The target was the small subunit of 3-isopropylmalate dehydratase, an enzyme of leucine biosynthesis.

Target sequence: MKGTAWKFGNDIDTDIIVPGRYLIYTDEERLSQHCMEGLDPEFNEKCKKGDFIVAGTNFGCGSSREHAPIALKGVGVSAVIAESFARIFYRNATNVGVPLLEAPGISKIVEDGEEITVDMENATITNENGESIEFKKLPPFMLEILEQGGLIEYLKNKR

The binder was an antibody Fv with a heavy chain (HC) and a light chain (LC).

Starting sequences: VH: QVQLVQSGAEVKKPGASVKVSCKASGYTFTSHNMHWVRQAPGQGLEWMGWIYRGSDYTNFAQIFQGRVTLTRDTSISTAYMDLNRLKSDDTAVYYCARGEIIEGSDSSNILDVWGAGTTVTVSS VL: DIQMTQSPSSLSASVGDRVTITCQASQDVNDELNWYQQQPGKAPKLLIYDASSLYTGVPSRFSGSGSGTDFTFTISSLQPEDIGTYYCQQEFNGRTFGGGTKLEIK

Predicted starting complex, target first:
């Protein structure tokens, strides 16, 4: 997978991913129109399907609501890559079908706006200079959930 | 010693505005969110909004949207709350409070350190 | 908005008594519920976060339990310094405080 990296910092709160005034919406389309609005109001206009979010530590901290993962899914990013994720956010995003890639050291090798290559089979991320870093391999059941488009679809397909 | 020191009491007329300051010390100012909470005389606590640690992004309770502005000056570790078009029922003590992140917590903004409060009286 | 209903609104107890305060949310807030103490003339102070986790430096006589919509705060053996008003607060969506429980010592 190839796409442009949108680089952000540490401790990206779910209230930053989807501002509280938009929590009346529950659908991907309306929530995605406000995704990351707290840090970059132009993100929704400029982000292309297949791009990546690259962040520091503790991405998705804050509330356990699913609105933030739903917004991320609706905007069409291929994955969120971070130094680390908040535990409940990680579960919620996987359940709605958003890939989260934990890659310690990613902030040192990826610059904002850079094209990166993500190899899901070999669990590597490569920058424009050919430097590579590994991310934590996803368990097979998580890959299956993500491939089906979320937990609800996964359970439907489990006979 | 984490401290939040607030500006002094204010007396205002209806229709005026007020600006309350909150100076932080004893920690890295930009490492924590700052919240504002008010308490009318004899009443409970009412959350007003917060300003994000990583930028000037703000979020407000719905009843305050359009009337409250939260700002900060990171060079002097100070947060500000502006409330405009004051009414008599805006008479309250206004607190600033630091939003703490606890690793492993389901919440990211527990209010662990509070200022002493600023009394704002709105009377004709 | 999520409404928080706190009971009782006031209560009087003797030193050594077990004190129980309840809080009910209008919708499910998971365990994102905190308890604050406000002594007369002072700013509030955090006691419990995430429904049941004791904040650093808070005496072990304070405890919390519950999840979803129904939450309980307990003082196992009331002390003279526990006088004040106790507030629950949810953080699931916005930040809503309960109406408070005023605790007086007989």
């Amino acid at each position: 997978m190839k796409g442009t990296a949108w680089k952000f910092g540490n401790d990206i709160d779910t209230d930053i991913i989807v501002p509280g005034r938009y929590l009346i919406y529950t659908d991907e389309e309306r929530l995605s129109q406000h995704c990351m609005e707290g840090l970059d109001p132009e993100f929704n206009e400029k982000c292309k399907k297949g791009d990546f979010i690259v962040a520091g530590t503790n991405f998705g901290c804050g509330s356990s609501r699913e609105h933030a993962p739903i917004a991320l899914k609706g905007v069409g990013v291929s994955a969120v890559i971070a130094e680390s994720f908040a535990r409940i956010f990680y579960r919620n995003a996987t359940n709605v079908g958003v890939p989260l890639l934990e890659a310690p050291g990613i902030s040192k090798i990826v610059e904002d706006g850079e094209e990166i290559t993500v190899d899901m089979e070999n669990a590597t991320i490569t920058n424009e200079n050919g430097e590579s870093i590994e991310f934590k391999k996803l368990p097979p059941f998580m890959l299956e959930i993500l491939e089906q488009g979320g937990l609800i679809e996964y359970l439907k397909n489990k006979r | 010693q984490v401290q939040l020191v607030q500006s002094g009491a204010e007396v205002k007329k209806p229709g005026a505005s007020v600006k309350v300051s909150c100076k932080a010390s004893g920690y890295t100012f930009t490492s924590h969110n700052m919240h504002w909470v008010r308490q009318a005389p004899g009443q409970g606590l009412e959350w007003m909004g917060w300003i994000y640690r990583g930028s000037d992004y703000t979020n407000f309770a719905q009843i305050f949207q359009g009337r409250v502005t939260l700002t900060r000056d990171t060079s002097i570790s100070t947060a500000y709350m502006d409330l405009n078009r004051l009414k008599s029922d805006d008479t309250a003590v206004y607190y600033c409070a630091r939003g703490e992140i606890i690793e492993g917590s389901d919440s990211s903004n527990i209010l662990d350190v509070w200022g002493a409060g600023t009394t704002v009286t709105v009377s004709s | 908005d999520i409404q928080m209903t706190q009971s009782p609104s006031s209560l009087s107890a003797s030193v050594g008594d077990r004190v129980t305060i309840t809080c009910q949310a209008s919708q499910d807030v998971n365990d994102e519920l905190n308890w604050y103490q406000q002594q007369p003339g002072k700013a509030p102070k955090l006691l419990i976060y995430d429904a049941s986790s004791l904040y650093t430096g808070v005496p072990s006589r304070f405890s919390g339990s519950g999840s979803g919509t129904d939450f309980t705060f307990t003082i196992s053996s009331l002390q003279p310094e526990d006088i004040g008003t106790y507030y629950c607060q949810q953080e699931f969506n916005g930040r809503t405080f309960g109406g408070g429980t005023k605790l007086e010592i007989k």

The site combined helices and loops, including an acidic stretch (Asp11, Asp13, Asp15), a largely nonpolar patch (Ile16, Pro19, Gly38, Leu39), the Cys61–Arg65 loop, and Arg87 and Ile88. Binder residues are marked HC or LC, and unmarked residues are the target's. Numbering is sequential along each chain rather than by an antibody scheme. All structures and outcomes were computed from predicted interfaces, not measured.

## Variant 1

HC Tyr57Asp and LC Glu91Leu were introduced into the starting design. The CDR-H2 tyrosine had packed against Ile16, Pro19 and Gly38, while the CDR-L3 glutamate only grazed Ser63 and Arg65. The pair was expected to enhance affinity and was kept. HC Asp57 traded the Pro19 contact for a salt bridge with Arg21, and LC Leu91 made little contact. Neither mutation could be credited alone.

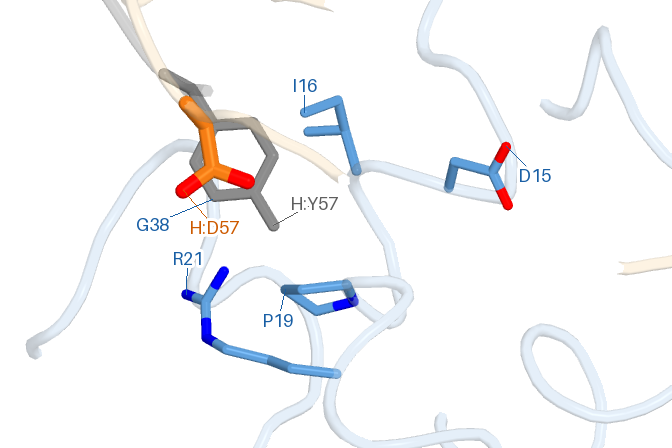
HC Tyr57Asp near Ile16, Pro19, Arg21 and Gly38, with the old side chain gray, the new one orange and target residues blue. In every panel, a dashed line is a polar contact in that particular model; a bond that most other predictions lack is treated as absent in the text.

## Variant 2

HC Asn33Lys changed a CDR-H1 residue with no steady contact, and LC Glu32Asp shortened a CDR-L1 residue that packed against Ser63 and Ser64 and hydrogen-bonded to the latter. By the model, this variant was more likely to bind, and both mutations were carried forward. HC Lys33 formed salt bridges with Asp13 and Asp15, and LC Asp32 added a hydrogen bond to Ser63. A positive charge plausibly suited the acidic stretch, although either mutation may have contributed.

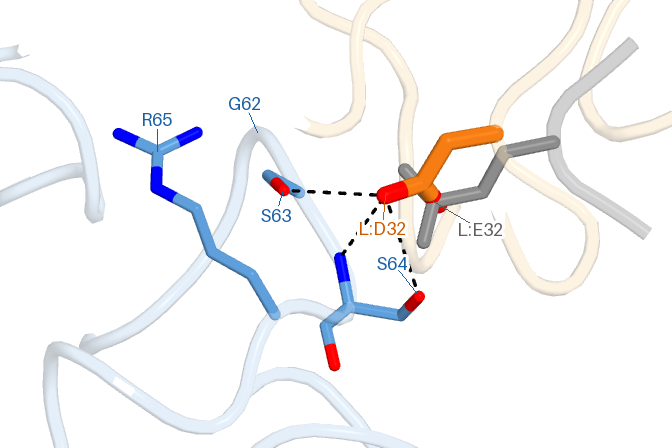
LC Glu32Asp beside Ser63, Ser64 and Arg65.

## Variant 3

HC Asp106Gln and HC Asn109Ile both lay in CDR-H3. The aspartate had formed a salt bridge and hydrogen bond with Arg87 and packed against Ile88; the asparagine lightly touched Asp13, Asp15 and Gly62. These mutations were expected to reduce affinity sharply and were dropped. No reliable binding pose emerged. Losing the charge pair, or placing a hydrophobic group near two carboxylates, could have been responsible.

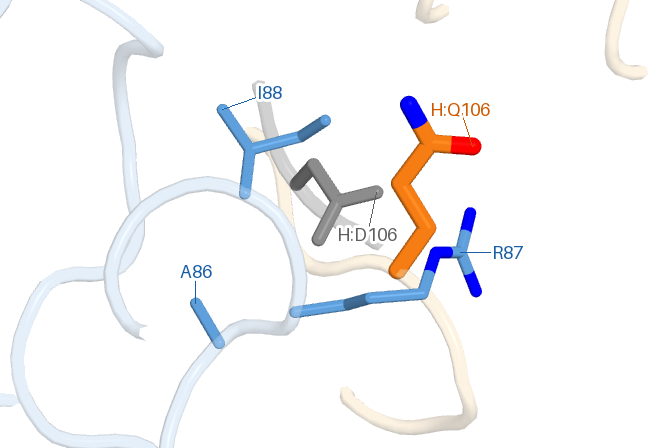
HC Asp106Gln near Arg87 and Ile88, overlaid on the earlier design's pose.

## Variant 4

HC Ser55Arg replaced a CDR-H2 serine that hydrogen-bonded to the Gly38 backbone. This single mutation was expected to hurt severely and was discarded. The complex could not be placed with confidence, but a long, charged side chain may have fitted poorly so close to the target's backbone.

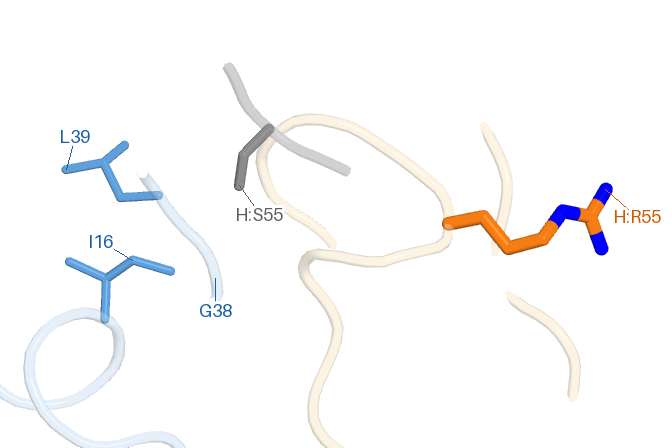
HC Ser55Arg near Ile16, Gly38 and Leu39, overlaid on the earlier design's pose.

## Variant 5

HC Tyr52Asn and LC Phe92His altered two aromatic residues. The tyrosine had rested on Ile16, and the phenylalanine lay against Ser64 and Arg65, its backbone hydrogen-bonding to Ser63 and Arg65. The model made this variant far less likely to bind, and it was not retained. Its pose was uncertain. Smaller, more polar side chains probably sacrificed packing at one or both positions.

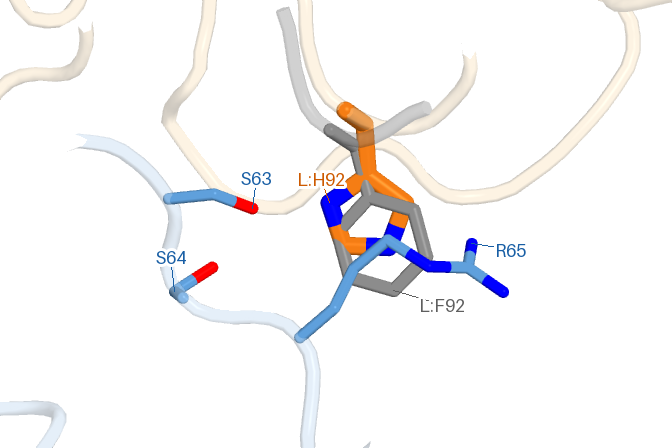
LC Phe92His beside Ser63, Ser64 and Arg65.

## Variant 6

HC Asn59Ser was paired with LC Arg95Leu. The asparagine had contacted Gly20 and the Arg21 backbone, while the arginine formed a salt bridge with Asp15 but sat near the like-charged Arg65. Predicted affinity was essentially unchanged, so the best design so far stood. HC Ser59 only brushed Gly20, and LC Leu95 had no steady contact. Relief of repulsion and a new salt bridge from HC Arg53 to Asp13 may have offset the losses.

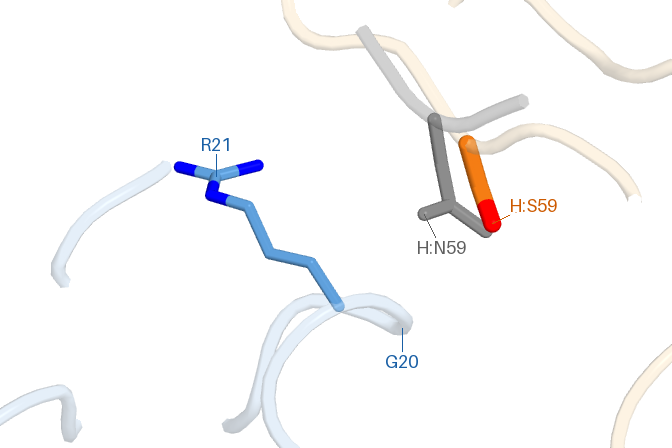
HC Asn59Ser near Gly20 and Arg21.

## Variant 7

HC Ile102Phe enlarged a CDR-H3 residue without steady contacts, and LC Arg95Ile replaced the arginine paired with Asp15. The combination was expected to reduce affinity and was set aside. Neither new side chain engaged the target. Because variant 6 had tolerated losing the same salt bridge, the contacts did not explain this result.

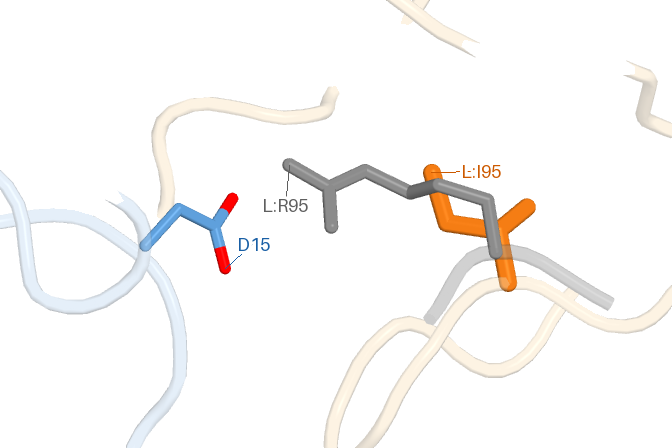
LC Arg95Ile near Asp15.

## Variant 8

LC Phe92Tyr added a hydroxyl to the ring lying against Ser64 and Arg65, and LC Arg95Tyr replaced the arginine near Asp15 and Arg65. Together they were expected to help, and both were adopted. LC Tyr92 packed against Arg65 and His67, while LC Tyr95 packed against and hydrogen-bonded to Asp15. Unlike leucine or isoleucine, tyrosine removed the like charge while still engaging Asp15, which may account for part of the gain.

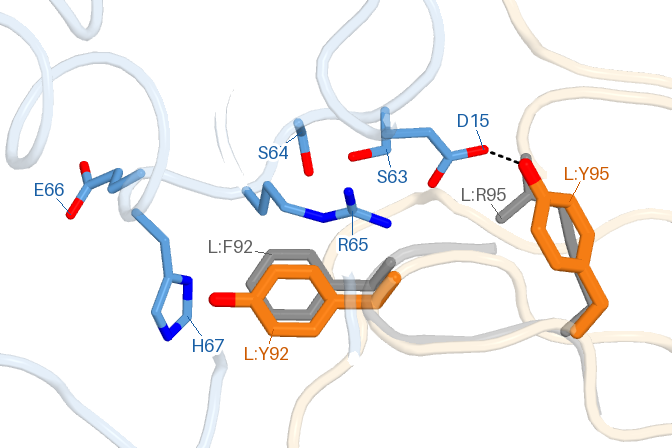
LC Phe92Tyr and LC Arg95Tyr with Asp15 and the Ser63–His67 segment.

## Variant 9

LC Asp32Val replaced a residue hydrogen-bonded to the side chain and backbone of Ser64, and LC Leu91Ile changed one whose backbone bonded to Arg65. The variant was less likely to bind, by the model, and was dropped. The pose shifted, and both new residues made only glancing contacts. Valine's side chain cannot hydrogen-bond, which probably loosened the hold on the serine loop, though the isoleucine may also have mattered.

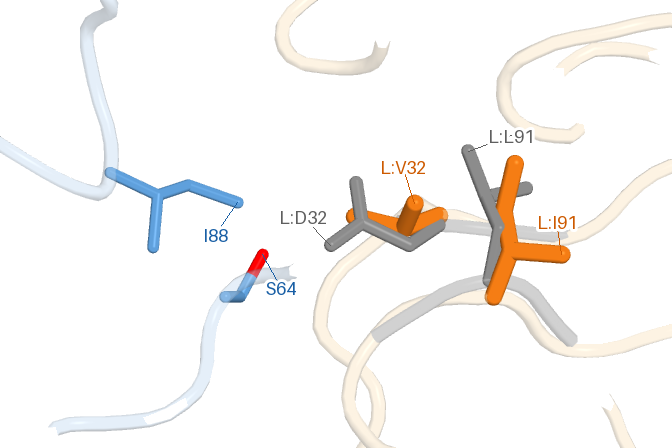
LC Asp32Val and LC Leu91Ile near Ser64 and Ile88, with the old binder overlaid on the new pose.

## Variant 10

HC Asp57Tyr restored the starting residue in place of an aspartate that touched Ile16 and Gly38 and paired with Arg21. The reversion was expected to enhance affinity and was kept. HC Tyr57 packed against Ile16, Pro19, Glu37 and Gly38 and hydrogen-bonded to Arg21 and Glu37. A broad ring with a polar tip apparently outweighed the salt bridge, suggesting that the gain in variant 1 may have come from LC Glu91Leu.

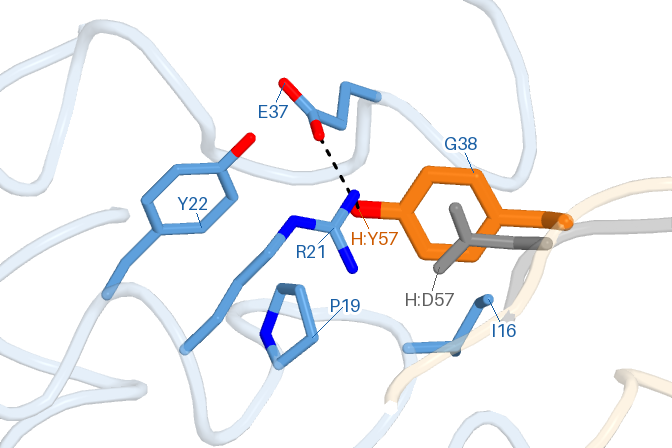
HC Asp57Tyr among Ile16, Pro19, Arg21, Glu37 and Gly38.

## Variant 11

LC Val29Ala trimmed a CDR-L1 residue with no steady contact, and LC Tyr92Arg replaced the ring packed against Arg65 and His67. A large reduction in affinity was expected, and neither was kept. LC Arg92 retained the backbone bond to Arg65 but lost the packing. A positive charge beside Arg65 was probably unfavorable, and the alanine may have weakened support for its own loop.

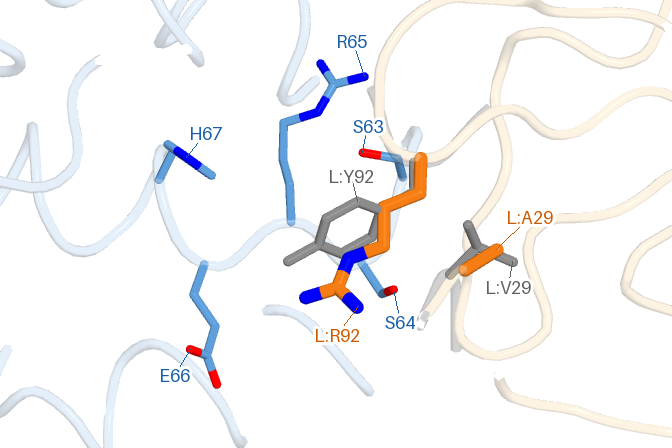
LC Tyr92Arg and LC Val29Ala, shown with Ser64, Arg65 and His67.

## Variant 12

HC Glu103Arg reversed a CDR-H3 charge near the like-charged Asp11, and LC Gly94Met added a side chain at a CDR-L3 position without steady contact. The model rated this variant more likely to bind, making it the best design so far. HC Arg103 formed a salt bridge with Asp11, and LC Met94 packed against Gly20 and Arg21. Turning repulsion into attraction and covering more surface were both plausible contributors.

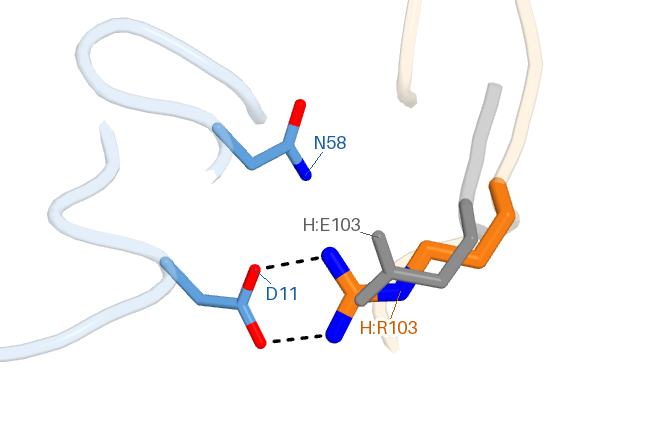
HC Glu103Arg near Asp11 and Asn58.

## Variant 13

HC Tyr57Gln replaced the ring spanning Ile16, Pro19, Glu37 and Gly38, and HC Arg103Tyr replaced the salt-bridge partner of Asp11. These mutations were expected to hurt greatly and were discarded. HC Gln57 kept only the Ile16 and Gly38 contacts, and HC Tyr103 hydrogen-bonded to Asp11 and packed against it and Asn58. HC Asp106 also lost its salt bridge with Arg87. Reduced packing and weaker charge pairing probably combined.

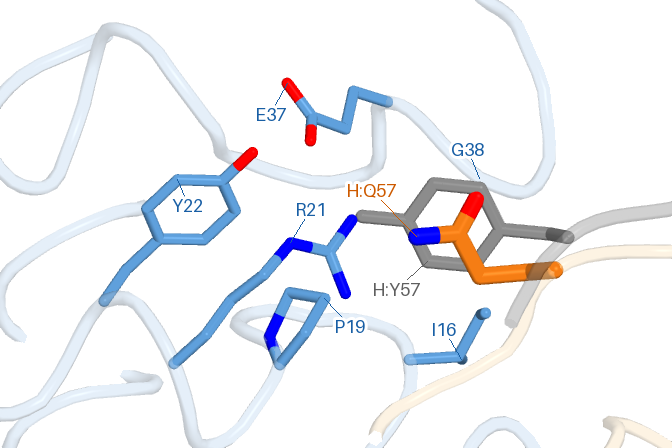
HC Tyr57Gln among Ile16, Pro19, Arg21, Glu37 and Gly38.

## Variant 14

LC Leu91Glu reverted a residue packed against Ser63, and LC Asn93Leu changed one resting on Leu23. The variant was about as likely to bind as before, by the model, and was not adopted. LC Glu91 only skimmed Gly62 and Ser63, whereas LC Leu93 contacted both Leu23 and Arg65. A small loss and a small gain may have cancelled.

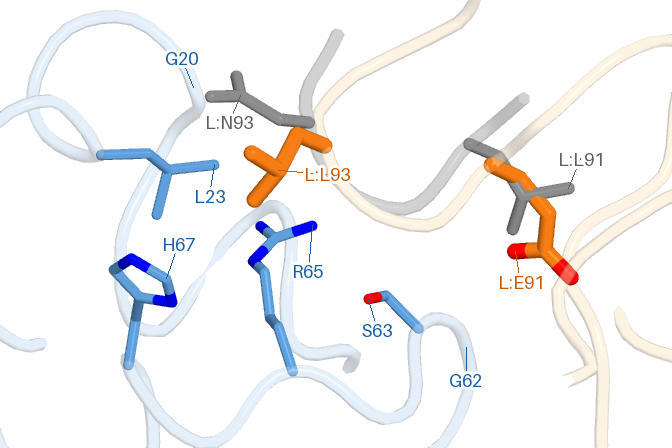
LC Asn93Leu and LC Leu91Glu near Leu23, Gly62, Ser63 and Arg65.

## Variant 15

HC Tyr57Thr shrank the residue that covered Pro19 and bonded to Arg21 and Glu37, while LC Leu91Ile altered the one against Ser63. The pair was expected to reduce affinity and was dropped. HC Thr57 still touched Ile16 and gained a bond to the Gly38 backbone, but no longer reached Pro19, Arg21 or Glu37. LC Ile91 made only slight contacts. Lost tyrosine coverage was a likely cause, although both variants carrying this isoleucine fared worse.

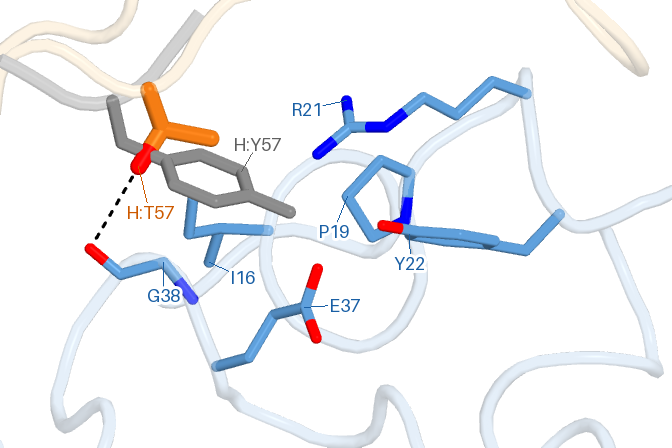
HC Tyr57Thr among Ile16, Pro19, Arg21, Glu37 and Gly38.

## Final design

Variant 12 was the best overall, with a confidently modelled interface and a predicted affinity far above that of the start. It carried HC Asn33Lys, HC Glu103Arg, LC Glu32Asp, LC Glu91Leu, LC Phe92Tyr, LC Gly94Met and LC Arg95Tyr.

Final sequences: VH: QVQLVQSGAEVKKPGASVKVSCKASGYTFTSHKMHWVRQAPGQGLEWMGWIYRGSDYTNFAQIFQGRVTLTRDTSISTAYMDLNRLKSDDTAVYYCARGEIIRGSDSSNILDVWGAGTTVTVSS VL: DIQMTQSPSSLSASVGDRVTITCQASQDVNDDLNWYQQQPGKAPKLLIYDASSLYTGVPSRFSGSGSGTDFTFTISSLQPEDIGTYYCQQLYNMYTFGGGTKLEIK

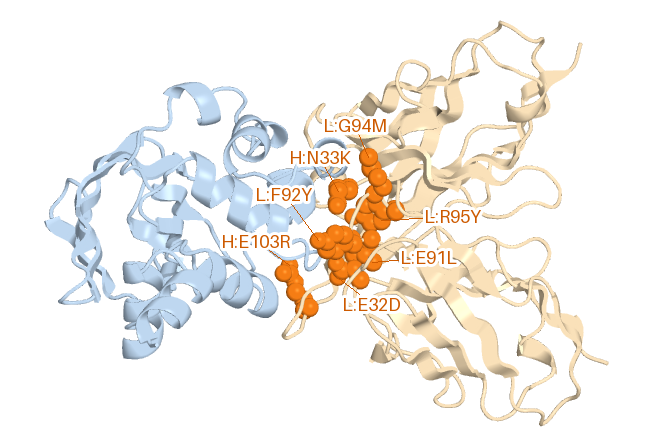
The final complex, with the target pale blue, the binder pale orange and side chains differing from the start as orange spheres.

The predictions favored complementary charges: HC Lys33 and HC Arg103 against Asp11, Asp13 and Asp15, and HC Asp106 against Arg87. They favored aromatic residues at HC positions 50, 52 and 57 over the Ile16–Pro19 patch, particularly HC Tyr57, which also bonded to Arg21 and Glu37. On the light chain, they preferred a short hydrogen-bonding residue, LC Asp32, at Ser64, with LC Tyr92 against Arg65 and His67, LC Tyr95 against Asp15, and LC Met94 over Gly20 and Arg21.

The predictions disfavored arginine at HC position 55 and smaller residues in place of HC Tyr57. On evidence from paired mutations only, they also argued against like charges near Asp11 or Arg65, neutralizing HC Asp106, shrinking the aromatics at HC position 52 and LC position 92, and placing branched nonpolar residues at LC position 32 or isoleucine at LC position 91.